Shaping an antibody Fv against a bacterial DUF1232 domain-containing protein

This site mixes oily side chains with charged ones, mostly on helices and partly on loops. A binder has to cover the leucines and aromatic rings without burying nearby lysines and acids unpaired, since a charge stripped of water needs a partner. Every structure here, and every gain, loss or tie, is a computational estimate rather than a measurement.

The target, a DUF1232 domain-containing protein or one domain of it: MDSYKEYKEKSKIVEESFWGKLERVGSKITFAKDLKALFSYFRDPSIRWYRKTIIVAALIYFISPIDAIPDMAPLVGYLDDLGVITALLKYLGSEILPYYEK

The starting Fv: VH: EVQLVESGGGLVQPGGSLRLSCAASGFTVSNRDMSWVRQAPGKGLEWVATIDSDDDSTYYLDSVKGRFTISRDSSKNTLYLQMNSLRAEDTAVYYCAPAVGSLFDYWGQGTLVTVSS VL: DIQMTQSPSSLSASVGDRVTITCKASQNIYFRLAWYQQKPGKAPKTLIYLASVLWTGVPSRFSGSGSGTDFTLTISSLQPEDFATYFCLQNFDPPPTFGQGTKVEIK

Predicted complex (target, then binder):
């Protein structure tokens, strides 16, 4: 109950902010296509919300202003956005591949 | 089922031109990054060119810039490689390879280009 | 450009042997490495992506490991159909680059 409400709140932030953030860092990030694939996975209504919670968490870190502070590692357990995104892609494995299509 | 069929290869003299085609089925060519990868006889694989699915930007191996042009025709679901000013070192089997993330997930059968006097 | 160096260039092995092939990247590519199998006169076929994820239909005797700059492809029990050339690929940082290949031959 509380988890679903939290998911919905974070999902709204992601939907509103993702493209703006991606545009600001755009082609300068080597994982831009990976981020687009993860966003498409998040947007797929056939995927149940509880499977998307970790995707939403990762995208929040990408959108957040504090993602420009890479020294959050002691508190977050990740060194940078690229490390988090790569780990997530490995976790999803082949499940993410369809979402690389436009 | 994904299928990729390359054609247009052949024997050509140095300075000549060829246009390679890659007819695709099972996916939409304009929705994927599409690449040409070549392999000289008895040698390894070498990336040649890519057309980006998002903005149609094109990228080329340095040695083919200005001579080769990658393009696609969405109505025919076909990728092309126009090769001009061909040189002996361009002799290779040319593969059409869609890309997804860090992977060329499917490969065509290849078409042989031989550049020789 | 990121350079990919494979070892060994070739090896001879018998059916049933455990085979290990390595690929080293000149800079960090995280897990963004693919392995391909190519038989003479044929196009490459995908074996592994993201260093360790088996492609659909690939036998479980194939496995991949590694991260950063050092990667390994392992065939746990070599079969007659596994005699081929194996390539690694990075397509993390443009341009895409391949290892030079490792030819696995029958002993």
């Amino acid at each position: 109950m509380d988890s679903y409400k939290e998911y919905k709140e974070k999902s709204k932030i992601v939907e509103e902010s993702f493209w703006g953030k991606l545009e600001r860092v755009g082609s300068k990030i080597t994982f831009a296509k990976d981020l687009k694939a993860l966003f498409s996975y998040f947007r797929d209504p056939s995927i149940r919300w509880y499977r998307k919670t970790i995707i939403v968490a990762a995208l929040i870190y990408f959108i957040s202003p504090i993602d420009a502070i890479p020294d959050m590692a002691p508190l977050v357990g990740y060194l940078d956005d690229l490390g988090v995104i790569t780990a997530l892609l490995k976790y999803l494995g082949s499940e993410i591949l369809p979402y690389y299509e436009k | 089922e994904v299928q990729l069929v390359e054609s247009g290869g052949g024997l050509v003299q140095p300075g000549g031109s060829l246009r390679l085609s890659c007819a695709a089925s099972g996916f939409t060519v304009s929705n994927r990054d599409m690449s040409w990868v070549r392999q000289a006889p008895g040698k390894g694989l070498e990336w040649v060119a890519t057309i980006d699915s998002d903005d149609d930007s094109t990228y080329y191996l340095d040695s083919v810039k200005g001579r080769f042009t990658i393009s696609r025709d969405s109505s025919k679901n076909t990728l092309y490689l126009q090769m001009n000013s061909l040189r002996a070192e361009d002799t290779a089997v040319y593969y059409c390879a869609p890309a997804v993330g860090s992977l060329f997930d499917y490969w065509g059968q290849g078409t042989l280009v031989t550049v020789s006097s | 450009d990121i350079q990919m160096t494979q070892s060994p260039s070739s090896l001879s092995a018998s059916v049933g042997d455990r085979v290990t092939i390595t690929c080293k990247a000149s800079q960090n590519i995280y897990f963004r490495l693919a392995w391909y199998q190519q038989k003479p006169g044929k196009a490459p076929k995908t074996l592994i992506y993201l260093a360790s994820v088996l492609w659909t239909g690939v036998p479980s005797r194939f496995s991949g490991s590694g991260s950063g700059t050092d990667f390994t492809l392992t065939i746990s029990s070599l079969q007659p159909e596994d005699f081929a050339t194996y390539f690694c690929l990075q397509n993390f940082d443009p341009p895409p680059t391949f290892g030079q290949g490792t030819k696995v031959e029958i002993k």

HC and LC mark the binder's heavy and light chains, and numbering is sequential along each chain. Each candidate is built on the running best, initially the starting Fv, and compared with it.

Is it correct to say that phenylalanine in place of LC Tyr30 outperforms the running best in binding the target?

Result: No, predicted performance is on par, and the swap is left behind. In CDR-L1, tyrosine lies against target Leu82 and Thr86, while phenylalanine keeps only Leu82. The hydroxyl appears to add little.

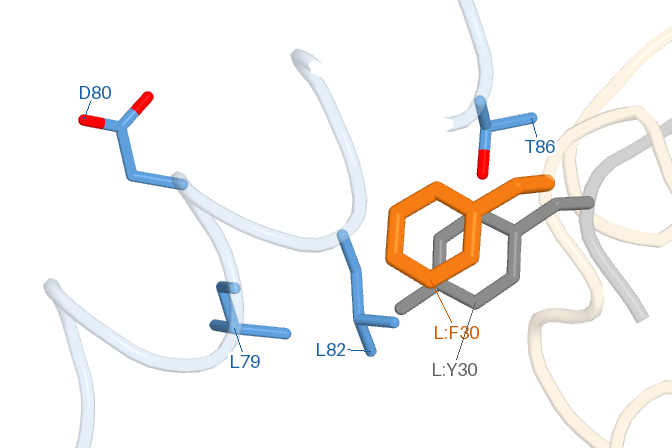
Phenylalanine in place of LC Tyr30 near target Leu82 and Thr86, with the old side chain gray, the new one orange and target residues blue. Throughout, dashed lines are the polar contacts of just the one model drawn; the text goes by what most predictions agree on, which may be fewer bonds.

What does valine in place of LC Trp55 do to complex formation?

Result: It is predicted to leave it about the same, so tryptophan stays. The large CDR-L2 ring rests on target Leu97, which valine does not steadily reach. HC Leu103 picks up that leucine, and LC Tyr49 and Thr56 hydrogen-bond to target Ser94, perhaps making up the loss.

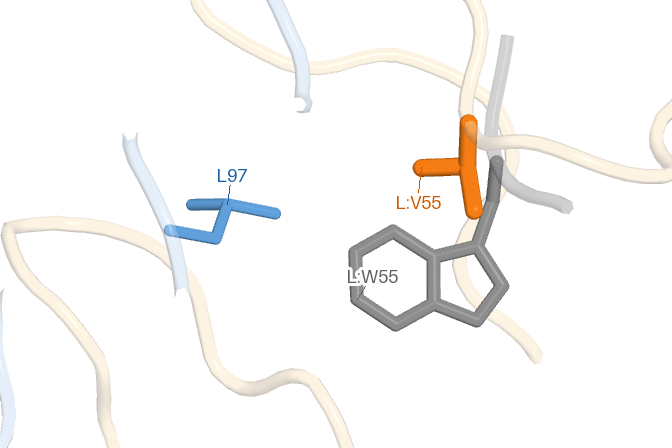
Valine in place of LC Trp55, with target Leu97.

Hypothetically, would proline in place of LC Leu50 make binding worse or better?

Result: Far worse, by prediction, and the swap is dropped. This CDR-L2 leucine meets target Leu89 in a nonpolar pairing, and with proline the complex cannot be modelled reliably. Proline has less reach and constrains the backbone, either of which could be responsible.

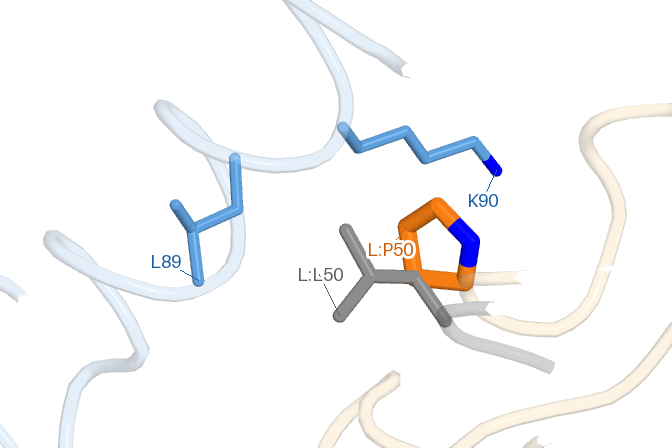
Proline in place of LC Leu50, with target Leu89 and Lys90.

Before I order arginine in place of HC Asn31 together with lysine in place of LC Tyr30, do they hurt binding?

Result: Yes, predicted binding suffers, and neither is kept. Asn31, in CDR-H1, lies against target Lys102 and bonds to it backbone to backbone, while Tyr30 covers target Leu82 and Thr86. The candidate has no dependable placement. Extra positive charge may suit this lysine-rich site poorly, but the blame cannot be assigned to either swap.

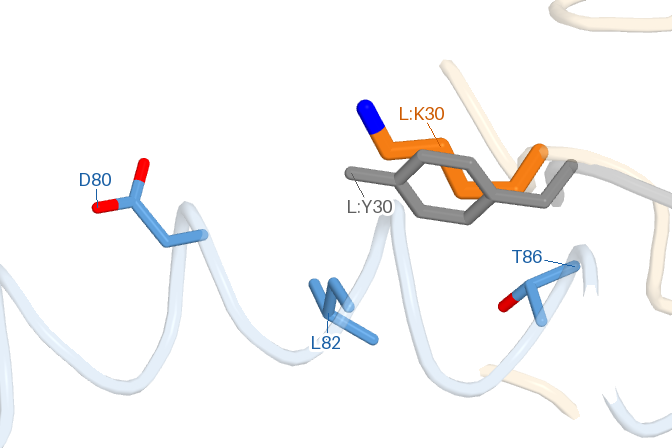
Lysine in place of LC Tyr30, with target Asp80, Leu82 and Thr86.

If the binder carried glutamine in place of HC Ser53, would its binding get stronger?

Result: Yes, it is predicted to, and this becomes the running best. The CDR-H2 serine hydrogen-bonds through its backbone to target Lys102. Glutamine keeps that bond, leans on target Lys33 and adds a hydrogen bond to the backbone of target Tyr100. Its longer polar arm seems to span a gap that serine cannot.

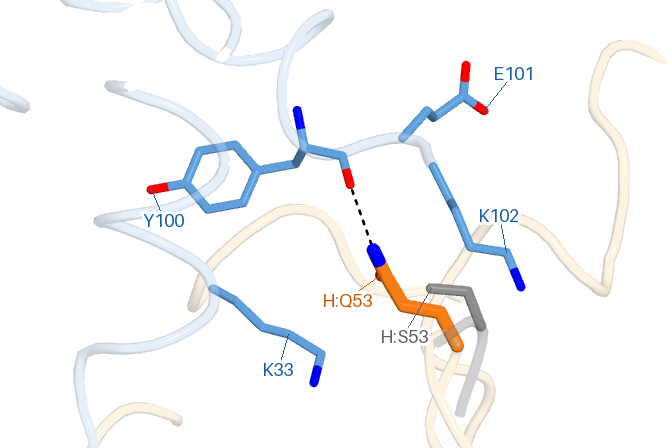
Glutamine in place of HC Ser53, with target Lys33, Tyr100 and Lys102.

Would it be fair to say that tryptophan in place of HC Asp52 outperforms the running best?

Result: No, it is predicted to underperform by a wide margin, so aspartate stays. This CDR-H2 acid forms a salt bridge with target Lys33, and the tryptophan candidate finds no convincing bound arrangement. Lost charge pairing and added bulk are both plausible causes.

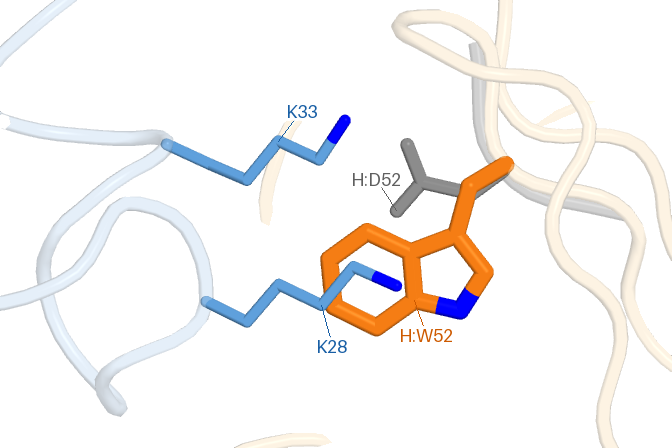
Tryptophan in place of HC Asp52, with target Lys28 and Lys33.

How does asparagine in place of HC Ser30 affect complex formation?

Result: The prediction is essentially unchanged, and the swap is not adopted. The CDR-H1 serine only grazes target Lys102, and asparagine holds no lasting contact. Elsewhere, HC Asp55 gains a salt bridge to target Lys28 while LC Tyr30 and Arg32 lose packing on target Thr86, shifts that may cancel.

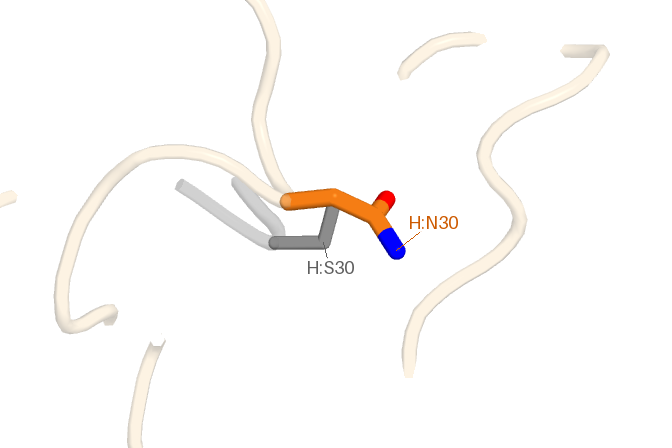
Asparagine in place of HC Ser30, with no target residue near enough to draw.

Would glutamate in place of LC Tyr30 make this binder worse or better?

Result: Neither, as modelled, so tyrosine remains. In the running best the ring lies along target Asp80, Gly83 and Thr86. Glutamate instead touches target Leu82 and hydrogen-bonds to Thr86, from which LC Arg32 slips away. The position apparently does not need an aromatic ring.

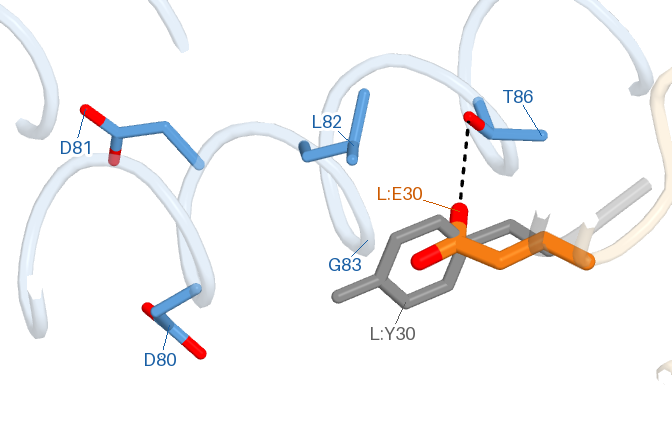
Glutamate in place of LC Tyr30, with target Asp80, Leu82, Gly83 and Thr86.

Before I order glycine in place of LC Phe31 along with isoleucine in place of LC Pro94, is there a cost to binding?

Result: No, they are predicted to help greatly, and both enter the running best. Glycine gives up the CDR-L1 ring's packing on target Thr86 and Lys90, and position 94 in CDR-L3 has no settled contact before or after. The gains lie with neighbours: the backbones of LC Tyr30 and Asn91 bond to target Thr86 and Thr30 respectively, and LC Val53 reaches target Lys90. HC Asp33 and Gln53 lose packing on target Lys33. Shedding a ring and a rigid proline may let the loops reseat, though neither swap can be credited alone.

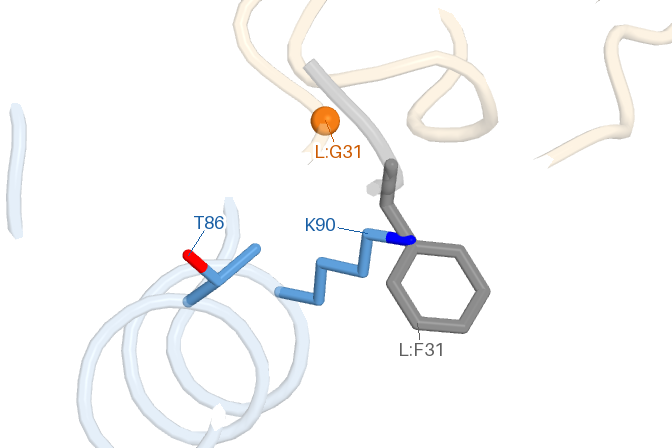
Glycine in place of LC Phe31, with target Thr86 and Lys90.

If the binder carried serine in place of HC Gln53, isoleucine in place of HC Ser102 and tyrosine in place of LC Trp55, would binding strengthen?

Result: No, it is expected to weaken, and all are dropped. Serine trades the bond to the target Tyr100 backbone for one to target Lys33. In CDR-H3, Ser102 only skims target Thr30, whereas isoleucine settles on target Leu97 and Tyr100. However, HC Val100 loses Leu97, Tyr55 hardly reaches it, and LC Asn91 loses its bond to Thr30. The new packing may simply displace the old.

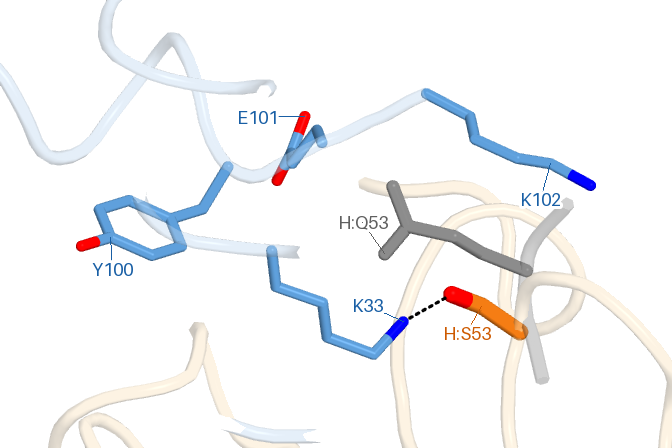
Serine in place of HC Gln53, with target Lys33, Tyr100 and Lys102.

Is it correct that lysine in place of LC Arg32, with tyrosine in place of LC Phe92, outperforms the running best?

Result: No, computed performance is level, and the running best stands. In CDR-L1, lysine preserves the salt bridge to target Asp34 and exchanges a hydrogen bond to target Thr86 for packing on target Phe31. The CDR-L3 ring moves from target Leu82 to Thr30, while LC Asn91 loses its bond there. It looks like an even trade.

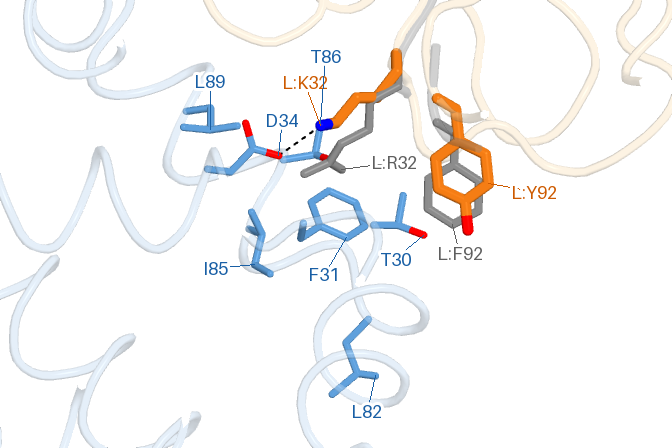
Lysine in place of LC Arg32 and tyrosine in place of LC Phe92, with target Thr30, Phe31, Asp34 and Leu82.

What happens to complex formation with leucine in place of LC Asp93?

Result: It is predicted to be about unaffected, and the running best is unchanged. The CDR-L3 aspartate just brushes target Ser27, and leucine finds no steady partner, although LC Ile94 now rests on target Lys28. The acid seems to contribute little.

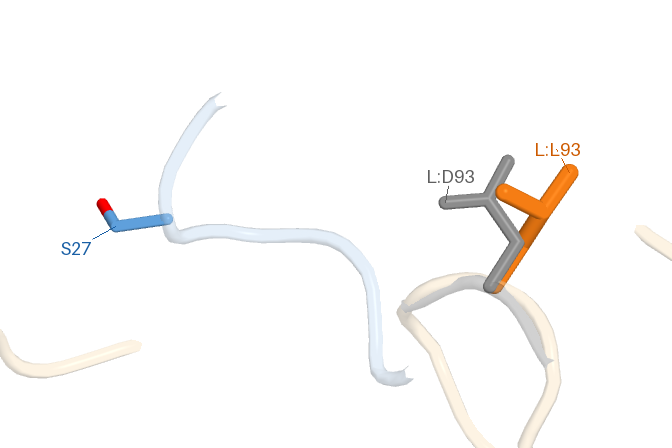
Leucine in place of LC Asp93, with target Ser27.

Hypothetically, would serine in place of HC Gln53 plus aspartate in place of LC Asn91 be worse or better?

Result: Worse, in the prediction, so neither is kept. Serine again bonds to target Lys33 and forfeits the Tyr100 backbone. In CDR-L3, the backbone bond from position 91 to target Thr30 fades to a faint touch. Losing Gln53 fits the earlier comparison with serine, but the aspartate may share the cost.

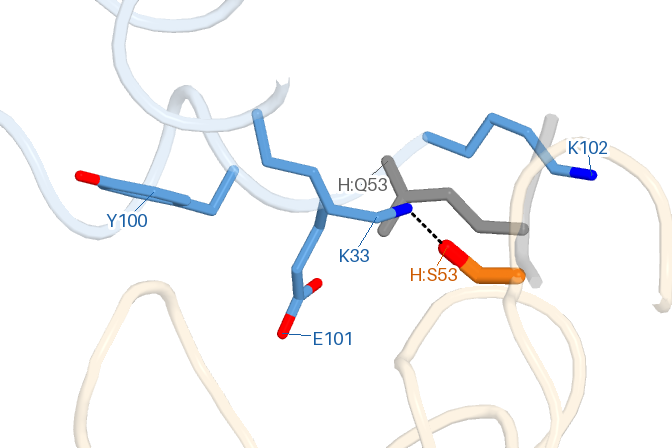
Serine in place of HC Gln53, with target Lys33, Tyr100 and Lys102.

Before glycine in place of LC Leu50 and aspartate in place of LC Ser52 go on the order sheet, do they hurt binding?

Result: Yes, modelled binding suffers, and both are discarded. Serine scarcely meets target Lys90, and aspartate forms a salt bridge with it. But glycine abandons leucine's packing on target Leu89 and Lys90, and LC Val53 loses Lys90 too. The bond from LC Tyr30 to target Thr86 and the bridge from HC Arg32 to target Glu101 also go. An exposed ion pair probably cannot repay so much.

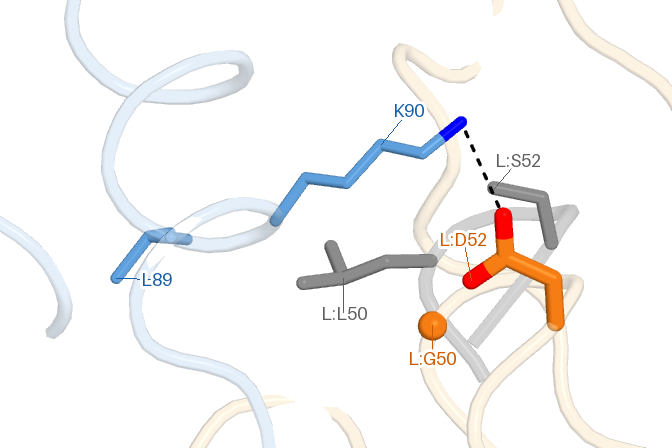
Glycine in place of LC Leu50 and aspartate in place of LC Ser52, with target Leu89 and Lys90.

With leucine in place of HC Arg32, threonine in place of HC Ser102 and proline in place of LC Leu50, would binding get stronger?

Result: No, it is predicted to weaken sharply, and none is carried forward. The swaps remove a CDR-H1 salt bridge partner for target Glu101, alter a residue at the fringe of target Thr30 and take the leucine off target Leu89 and Lys90. No trustworthy complex emerges. Proline alone did similar damage, so little can be learned about the others.

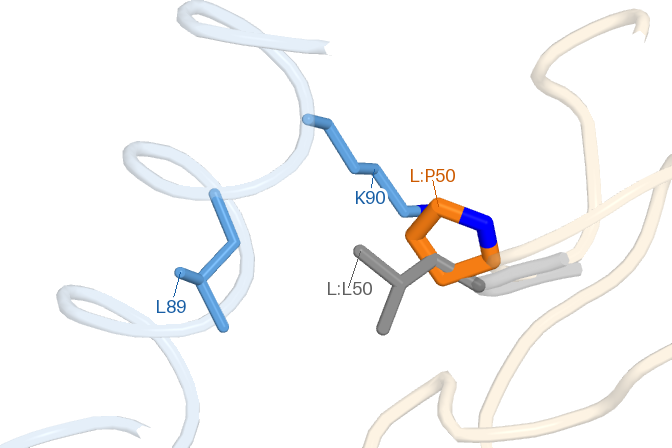
Proline in place of LC Leu50, laid onto the earlier design's pose, with target Leu89 and Lys90.

Is it correct to say that lysine in place of LC Arg32, tyrosine in place of LC Phe92 and leucine in place of LC Asp93 together outperform the running best?

Result: Correct, they are predicted to, and all join the running best. Lysine keeps the bridge to target Asp34, lies on target Phe31 and hydrogen-bonds to target Thr30 instead of Thr86. Tyrosine extends the ring's coverage from target Leu82 to Ile29 and Phe31, while its backbone bonds to Thr30. Leucine now meets Ile29, and LC Ile94 pairs backbones with target Lys28. These swaps were neutral when split between candidates, so they seem to cooperate in laying CDR-L3 along the target loop.

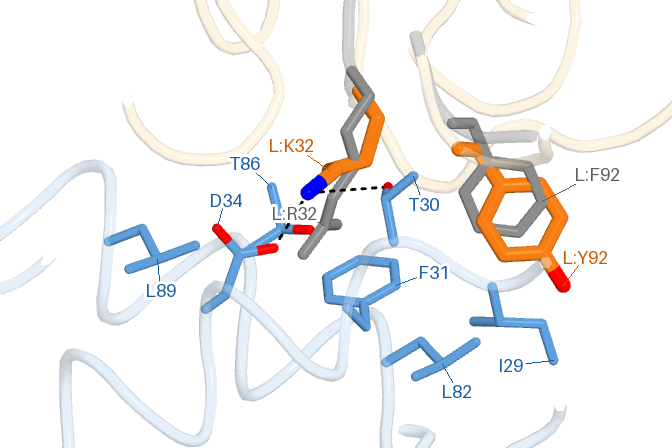
Lysine in place of LC Arg32 and tyrosine in place of LC Phe92, with target Ile29, Thr30, Phe31, Asp34 and Leu82.

That candidate is the overall best, with predicted binding far better than the start and a confidently modelled interface. It carries HC Gln53 and LC Gly31, Lys32, Tyr92, Leu93 and Ile94.

Its sequence: VH: EVQLVESGGGLVQPGGSLRLSCAASGFTVSNRDMSWVRQAPGKGLEWVATIDQDDDSTYYLDSVKGRFTISRDSSKNTLYLQMNSLRAEDTAVYYCAPAVGSLFDYWGQGTLVTVSS VL: DIQMTQSPSSLSASVGDRVTITCKASQNIYGKLAWYQQKPGKAPKTLIYLASVLWTGVPSRFSGSGSGTDFTLTISSLQPEDFATYFCLQNYLIPPTFGQGTKVEIK

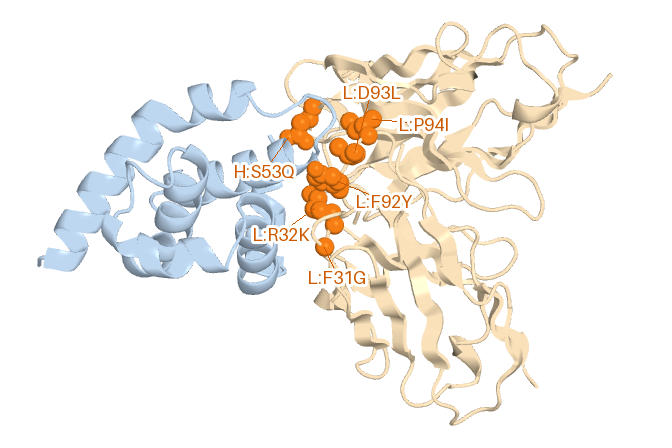
The whole final complex, target pale blue and binder pale orange, with side chains that differ from the start as orange spheres.

What does this target want from a binder? The predictions favor acids at HC 33, 52 and 54 facing target Lys33 and Lys36, a positive side chain at LC 32 for target Asp34, and glutamine at HC 53 to reach the target Tyr100 backbone. They favor nonpolar cover from LC Leu50 over target Leu89 and Lys90, and from HC Val100 over target Leu97 and Tyr100. Along target Lys28 to Phe31, they favor backbone hydrogen bonds and close packing from LC Asn91, Tyr92, Leu93 and Ile94, combined with Gly31 and Lys32 in CDR-L1.

LC 30, LC 55 and HC 30 tolerate the single swaps tried. The predictions argue against proline at LC 50 and tryptophan at HC 52, and, less cleanly, against glycine at LC 50, a return to serine at HC 53, and adding positive charge at HC 31 and LC 30 together.